Scientist: A loop tyrosine sits beside a run of strands on our target, a B30.2/SPRY domain-containing protein from Paramecium.

The target sequence is: MCDQMVPKNGVIKFAVQIIQISDIMIGIGFRDIVQSKGYQGCYSIGGGTYNIYHNGLCYNHDQQDKNGKQLAFTFSTNDIIIVEVDIEKKYVKWTKQSTNESFTLTIDTSKDLYPCVHLYGPSKVQILKQQFK

The starting minibinder is: MNEEEFEEIKKILAERGFSLTKDGMLTLLGPIPESIEKDQNPETGSLTIKITDEDGSLTLKMNYKDLN

A model of the two together, with the target as the first chain:
């Protein structure tokens, strides 16, 4: 089975449908860094991820002034969160489908990035592939 | 479930791009499957993980409360 990273020359989209929410983080990450931190660095600068938390906080690898800040949007059961990543334009964007609320971060593209979802507690999601246009 | 069983489950999940901690945090970091379902009861420690892709489904059932 092939590893699937975010393409270097295109836009990838995936969506996370929240079936049952507890503590969920949704984003992208550097595989080697996340693994070296034992998957426990997702709140920290240098932890290798760019993600949003269900309560509207956001976390990232390299932008200290935006880490742990209430800059994103809240999401809960029945929401669909669309994640769009563009390596050439160096951004990740989250959109809440029901409201069109969105949040965008600049990303470091010097290393391969992968979809990254953390599921804590009694949570259930469905990941939906999106067709690029 | 004992430590050896937990390590085997971690290995199976890692082959598909997933990590599982002893307290039941499931992390996807890799290929996007068609769906992921995680059904967890913290009172009993029951945990079911179902991953579906184009080739089929993998279902893992476990109880993580015995781990320390």
């Amino acid at each position: 089975m092939c590893d699937q990273m975010v393409p270097k020359n295109g836009v990838i989209k995936f969506a996370v449908q929240i079936i049952q929410i507890s503590d969920i983080m949704i984003g992208i990450g550097f595989r080697d860094i996340v693994q070296s931190k034992g998957y426990q660095g997702c709140y920290s600068i240098g932890g290798g991820t760019y993600n949003i938390y269900h309560n509207g906080l956001c976390y990232n690898h390299d932008q200290q002034d935006k880490n742990g800040k209430q800059l994103a949007f809240t999401f809960s059961t029945n929401d669909i969160i669309i994640v769009e990543v563009d390596i050439e334009k160096k951004y990740v964007k989250w959109t809440k489908q029901s409201t069109n609320e969105s949040f965008t971060l600049t990303i470091d593209t010097s290393k391969d990035l992968y979809p990254c979802v953390h599921l804590y507690g009694p949570s259930k999601v469905q990941i939906l592939k999106q067709q690029f246009k | 479930m004992n430590e050896e069983e937990f390590e085997e489950i971690k290995k199976i999940l890692a082959e598909r791009g997933f990590s599982l901690t002893k307290d039941g945090m499931l992390t996807l970091l890799g290929p996007i499957p068609e769906s992921i379902e995680k059904d967890q009861n913290p009172e009993t420690g029951s945990l079911t993980i179902k991953i579906t892709d184009e080739d089929g489904s993998l279902t893992l059932k476990m109880n993580y409360k015995d781990l320390n």

Colleague: All structures and binding effects here are computed estimates that would need experimental confirmation. The binder's second strand pairs with target V117 and L119, next to that tyrosine, Y39, and its third strand lies along target G121 to I127. Each step makes replacements in the binder and is compared with the best design so far.

Scientist: Could E34R with Q40V give a tighter hold?

Colleague: No, the predicted hold stays similar, so neither is kept. Both sit in the third strand. Position 34 only grazes the target with either charge, and valine at 40 still meets target P122 while losing G121.

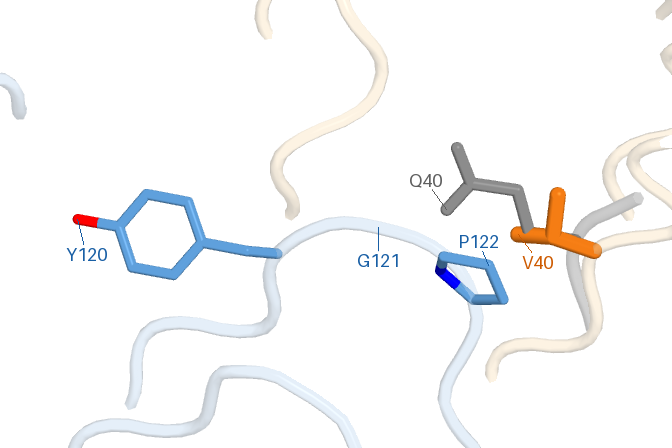
Q40V near target Y120, G121 and P122, with the old side chain gray, the new one orange and target residues blue. Throughout, dashed lines are the polar contacts of just the one model drawn; the text goes by what most predictions agree on, which may be fewer bonds.

Scientist: What happens to affinity with L28W and E34F?

Colleague: Predicted affinity falls sharply. Binder L28 had a backbone hydrogen bond with target V117, and now the complex cannot be placed reliably. Tryptophan may crowd the strand pairing, but that is a guess.

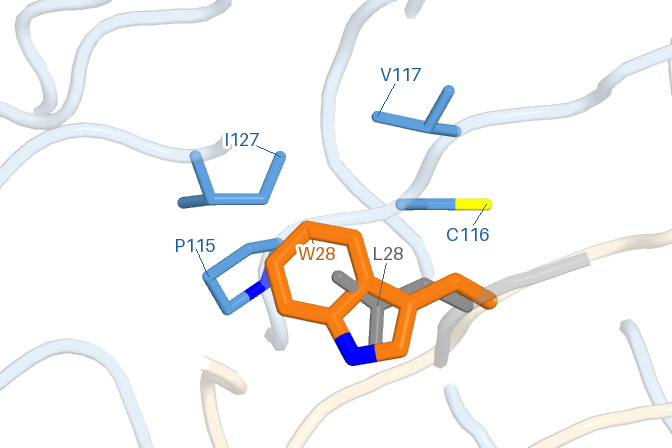
L28W near target P115, C116, V117 and I127.

Scientist: Would L29W with K38I tighten or loosen the grip?

Colleague: Tighten it, by prediction, and both carry forward. Tryptophan keeps only target R31 of leucine's several partners. Isoleucine packs against target L119 and V125, and new backbone bonds reach target V125, I127 and K129. A greasy, strand-favoring residue plausibly suits that spot better than lysine, though this step cannot divide the credit.

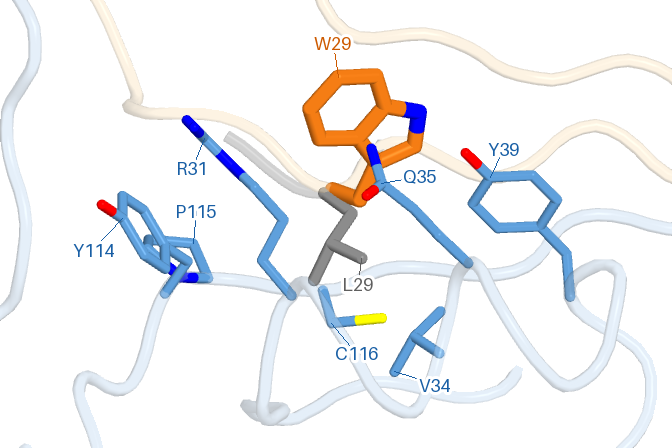
L29W near target R31, V34, Y39 and C116.

Scientist: What's the binding outcome of G30V with Q40E?

Colleague: A large predicted reduction. Valine in the binder's loop gains packing and a backbone bond with target P115, while position 40 loses its backbone bond to target S123. The loop may need glycine's flexibility, or the new charge may be unwelcome.

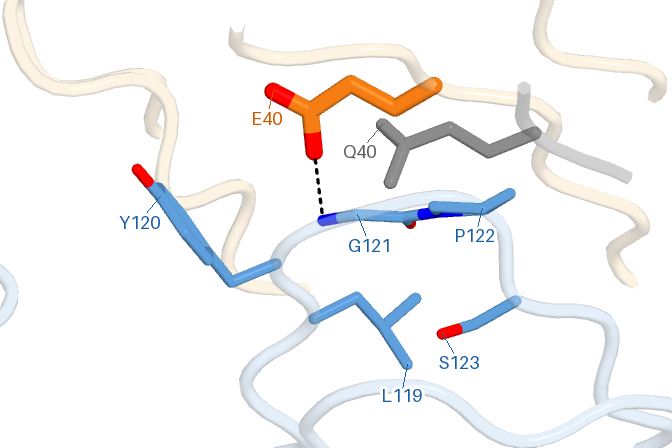
Q40E near target G121, P122 and S123.

Scientist: Is S19L with L26A bad news for binding?

Colleague: Yes, modelled binding suffers. Leucine on the first strand reaches target V34 and Q35, but alanine at 26 gives up target L119 for H118, and the backbone bonds to target L119 and V117 disappear. The larger side chain at 26 probably helps seat the second strand.

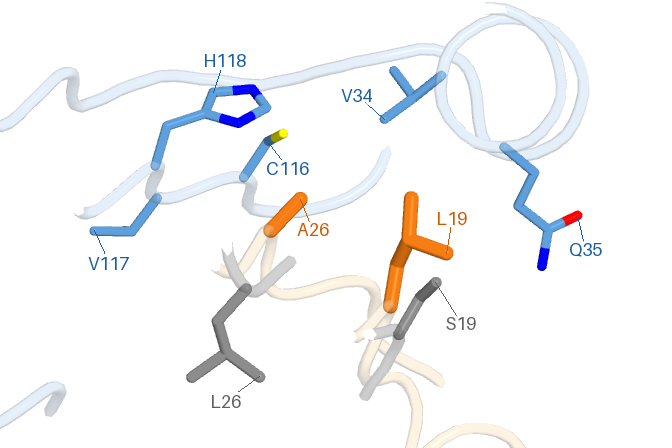
L26A and S19L near target V34, Q35 and H118, with the old binder overlaid on the new pose.

Scientist: Could L26S with W29D strengthen the hold?

Colleague: No, the predicted hold is far looser. Aspartate forms a salt bridge with target R31, but serine leaves target L119, and the same two backbone bonds vanish. One charge pair apparently cannot replace the strand pairing.

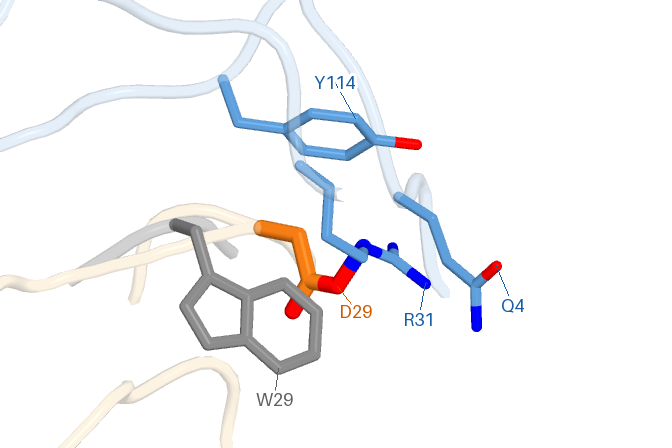
W29D near target R31 and Y114, with the old binder overlaid on the new pose.

Scientist: How does affinity respond to E37F with I38Y?

Colleague: Computed affinity falls. Position 37 shifts from target Q126 to K124. Tyrosine keeps the backbone bond with target V125 but stops packing against it, which may contribute.

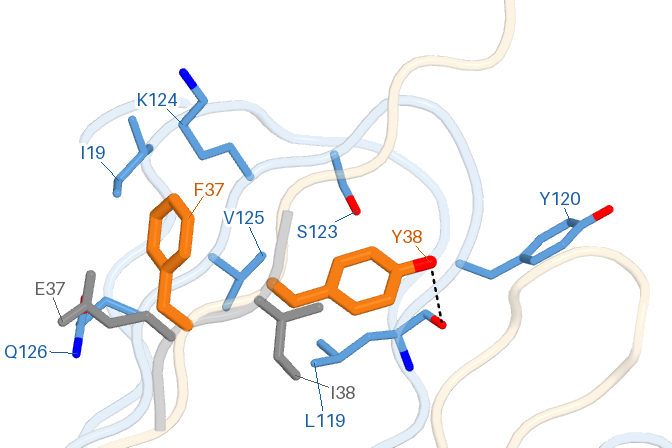
I38Y and E37F near target L119, K124, V125 and Q126.

Scientist: Would P42V tighten or loosen the grip?

Colleague: Loosen it, the prediction says. This loop proline lies against target G121 and P122. Valine retains only G121, and binder Q40 loses its hydrogen bond there. Proline's rigid ring likely fits this turn better.

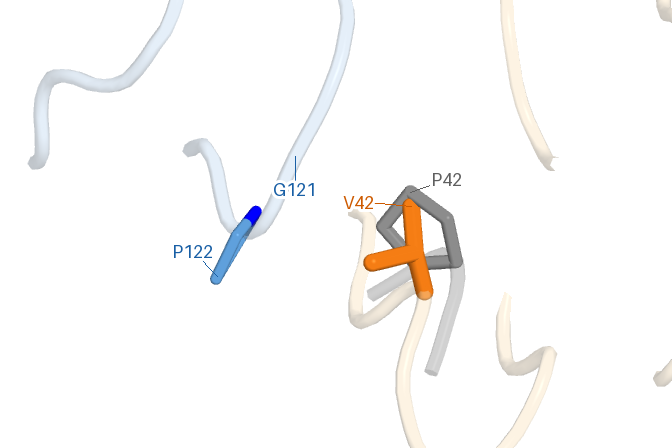
P42V near target G121 and P122.

Scientist: What's the outcome of I36L with E37A?

Colleague: No meaningful shift in predicted binding, so neither stays. Leucine preserves the backbone bond with target I127. Alanine gives up most of the contact with target Q126, suggesting that glutamate contributes little.

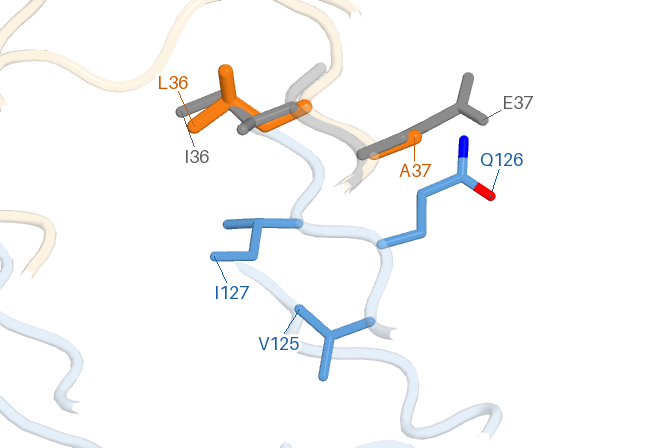
I36L and E37A near target V125, Q126 and I127.

Scientist: Do L26F and L28V hurt binding?

Colleague: No, they are predicted to be neutral and are not kept. Phenylalanine still packs against target L119, valine touches target I127, and both backbone bonds survive. These hydrophobic substitutes seem able to do the leucines' jobs.

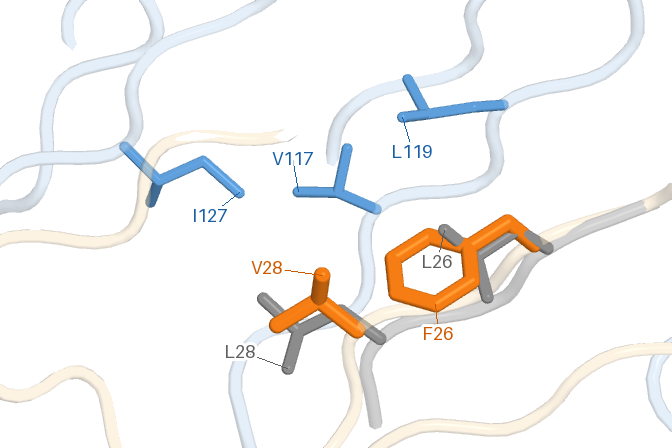
L28V and L26F near target V117, L119 and I127.

Scientist: Could T27V with I38F give a firmer hold?

Colleague: No, a looser one is expected. Valine adds target Y39 to its contact with H118. Phenylalanine, however, moves its backbone bond from target V125 to S123, and the backbone bonds to target I127 and K129 go. The third strand appears to slip out of alignment.

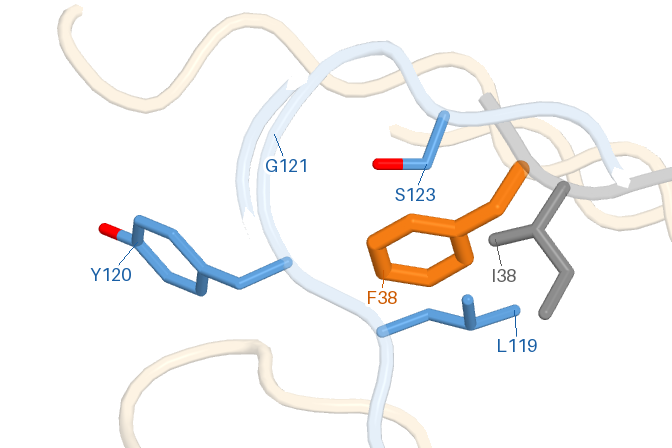
I38F near target L119, Y120, G121 and S123, with the old binder overlaid on the new pose.

Scientist: What happens to affinity with L28M and I36D?

Colleague: Predicted affinity drops steeply. Both backbone bonds remain, and methionine adds packing on target V117 and I127, so the contacts don't explain it. Aspartate is a poor strand former, and its charge beside target I127 could be costly.

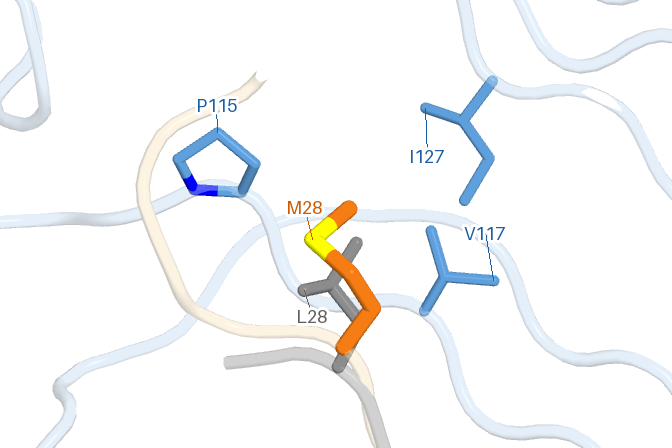
L28M near target P115, V117 and I127.

Scientist: Would M25V with S35W tighten or loosen things?

Colleague: Likely neither, by prediction, so both are left behind. Valine keeps methionine's contact with target Y120. Tryptophan rests on target Q126 and L128, which serine only brushed, yet the added surface brings no evident gain.

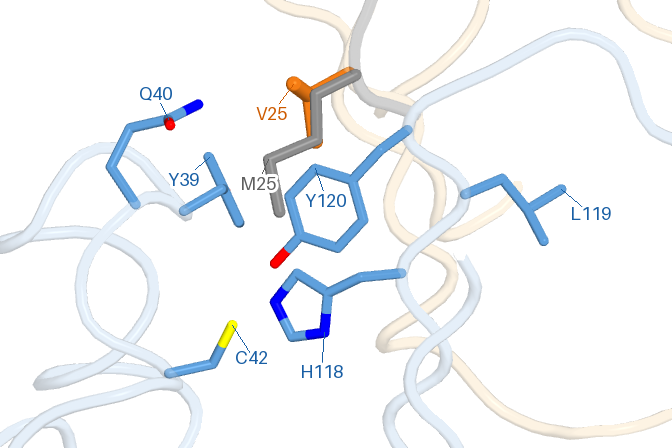
M25V near target Y39, H118 and Y120.

Scientist: What's the binding outcome of P31E?

Colleague: A predicted improvement, and it joins the best design so far. This loop position trades target Q4 for Y114. Removing proline may relax the loop, and target R31 offers a nearby positive charge, although no salt bridge appears.

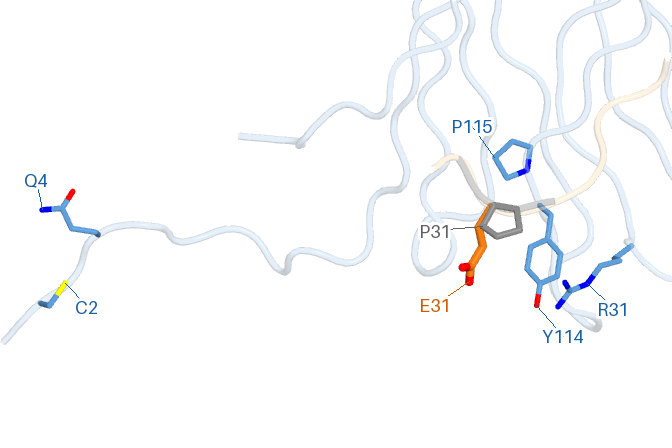
P31E near target Q4, R31 and Y114.

Scientist: Is L26Q with W29N bad news?

Colleague: Yes, computed binding suffers badly. Asparagine makes hydrogen bonds with target R31, but glutamine stops packing against target L119. Its backbone bond survives, so that bond alone seems insufficient.

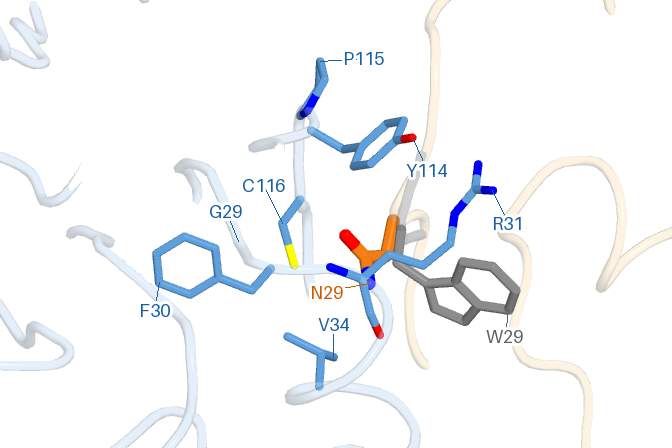
W29N near target R31, V34 and C116.

Scientist: Could L28F with P42R tighten the hold?

Colleague: No, the modelled hold is much looser. Phenylalanine keeps the backbone bond to target V117 but loses the packing leucine now makes there, and arginine leaves target P122 for Y120. Either could be responsible, since an aromatic at 28 and the loss of proline have both accompanied earlier drops.

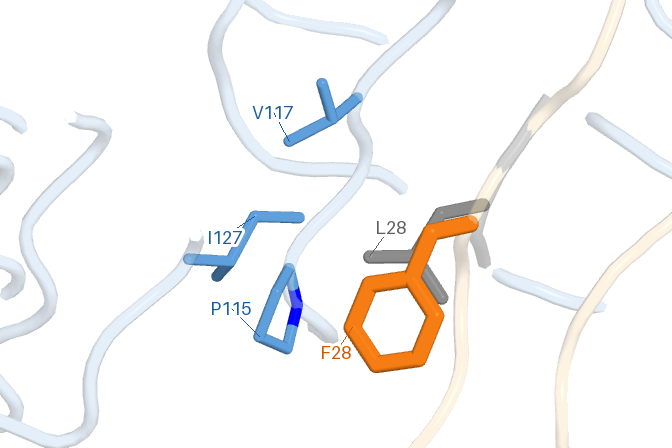
L28F near target P115, V117 and I127.

Scientist: What does affinity do with W29L and Q40H?

Colleague: Predicted affinity rises, and both carry forward. The restored leucine touches target R31, V34, Y39 and C116, seemingly nestling in better than tryptophan, which had come to rest on target R31, V34 and Q35. Histidine keeps the backbone bond with target S123, and binder D39 gains a salt bridge to target K124. The earlier gain therefore probably came from K38I.

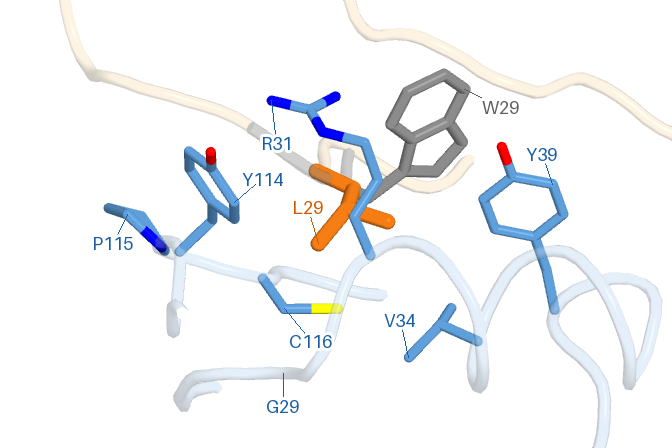
W29L near target R31, V34, Y39 and C116.

Scientist: Would L26D with D39S tighten or loosen the grip?

Colleague: Loosen it greatly, according to the prediction. Aspartate no longer packs against target L119, serine loses the salt bridge to target K124, and three binder residues leave target Y39. A charge beside the greasy L119 is probably unfavorable, though the losses cannot be separated.

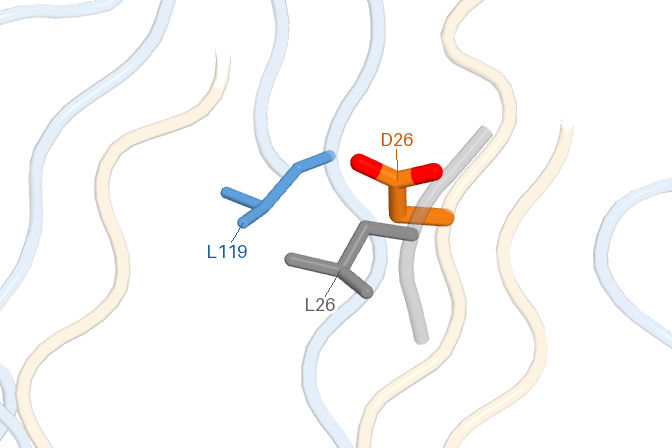
L26D near target L119.

Scientist: What's the outcome of E37Y with I38Y?

Colleague: No meaningful predicted shift, so neither is kept. Position 37 moves from target Q126 to I19. Tyrosine at 38 again loses packing on target V125, but this time it hydrogen bonds to the backbone of target L119, which may compensate.

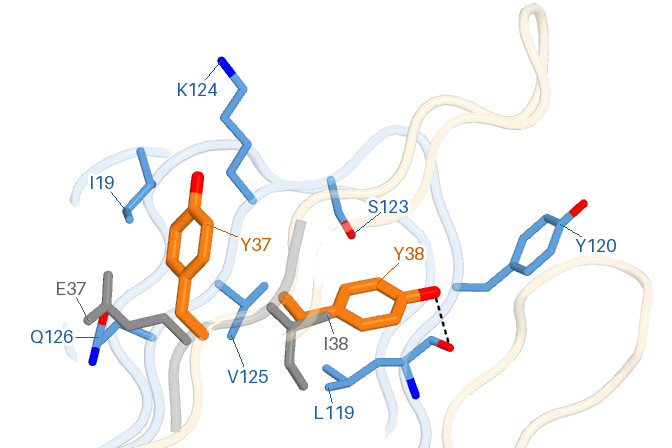
I38Y and E37Y near target I19, L119, V125 and Q126.

Scientist: Which design comes out best overall?

Colleague: The one carrying P31E, K38I and Q40H, with leucine back at 29. It is predicted to bind far better than the start, with a confidently modelled interface.

Its sequence is: MNEEEFEEIKKILAERGFSLTKDGMLTLLGEIPESIEIDHNPETGSLTIKITDEDGSLTLKMNYKDLN

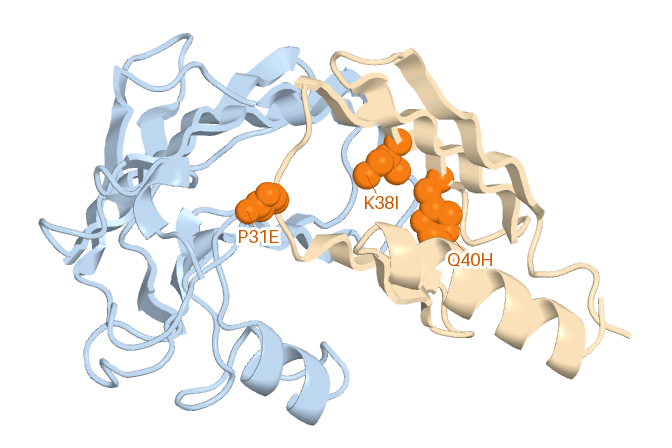
The final complex, with the target pale blue, the binder pale orange and side chains that differ from the start as orange spheres.

Scientist: So what does this target want from a binder?

Colleague: The predictions favor two strands paired to it through the backbone: binder 26 and 28 with target L119 and V117, and binder 34, 36, 38 and 40 with target K129, I127, V125 and S123. On the binder, they favor leucine or phenylalanine at 26, leucine or valine at 28, leucine at 29, isoleucine or leucine at 36, and isoleucine at 38. Around that hydrophobic core, they favor G30, E31, H40 and P42, with D39 facing target K124.

They argue against small or polar residues at 26, aromatics at 28, aspartate at 36 and replacing the proline at 42, while aromatics at 38 bring no gain. Only P31E and P42V appear alone, so the other preferences are inferred from paired replacements.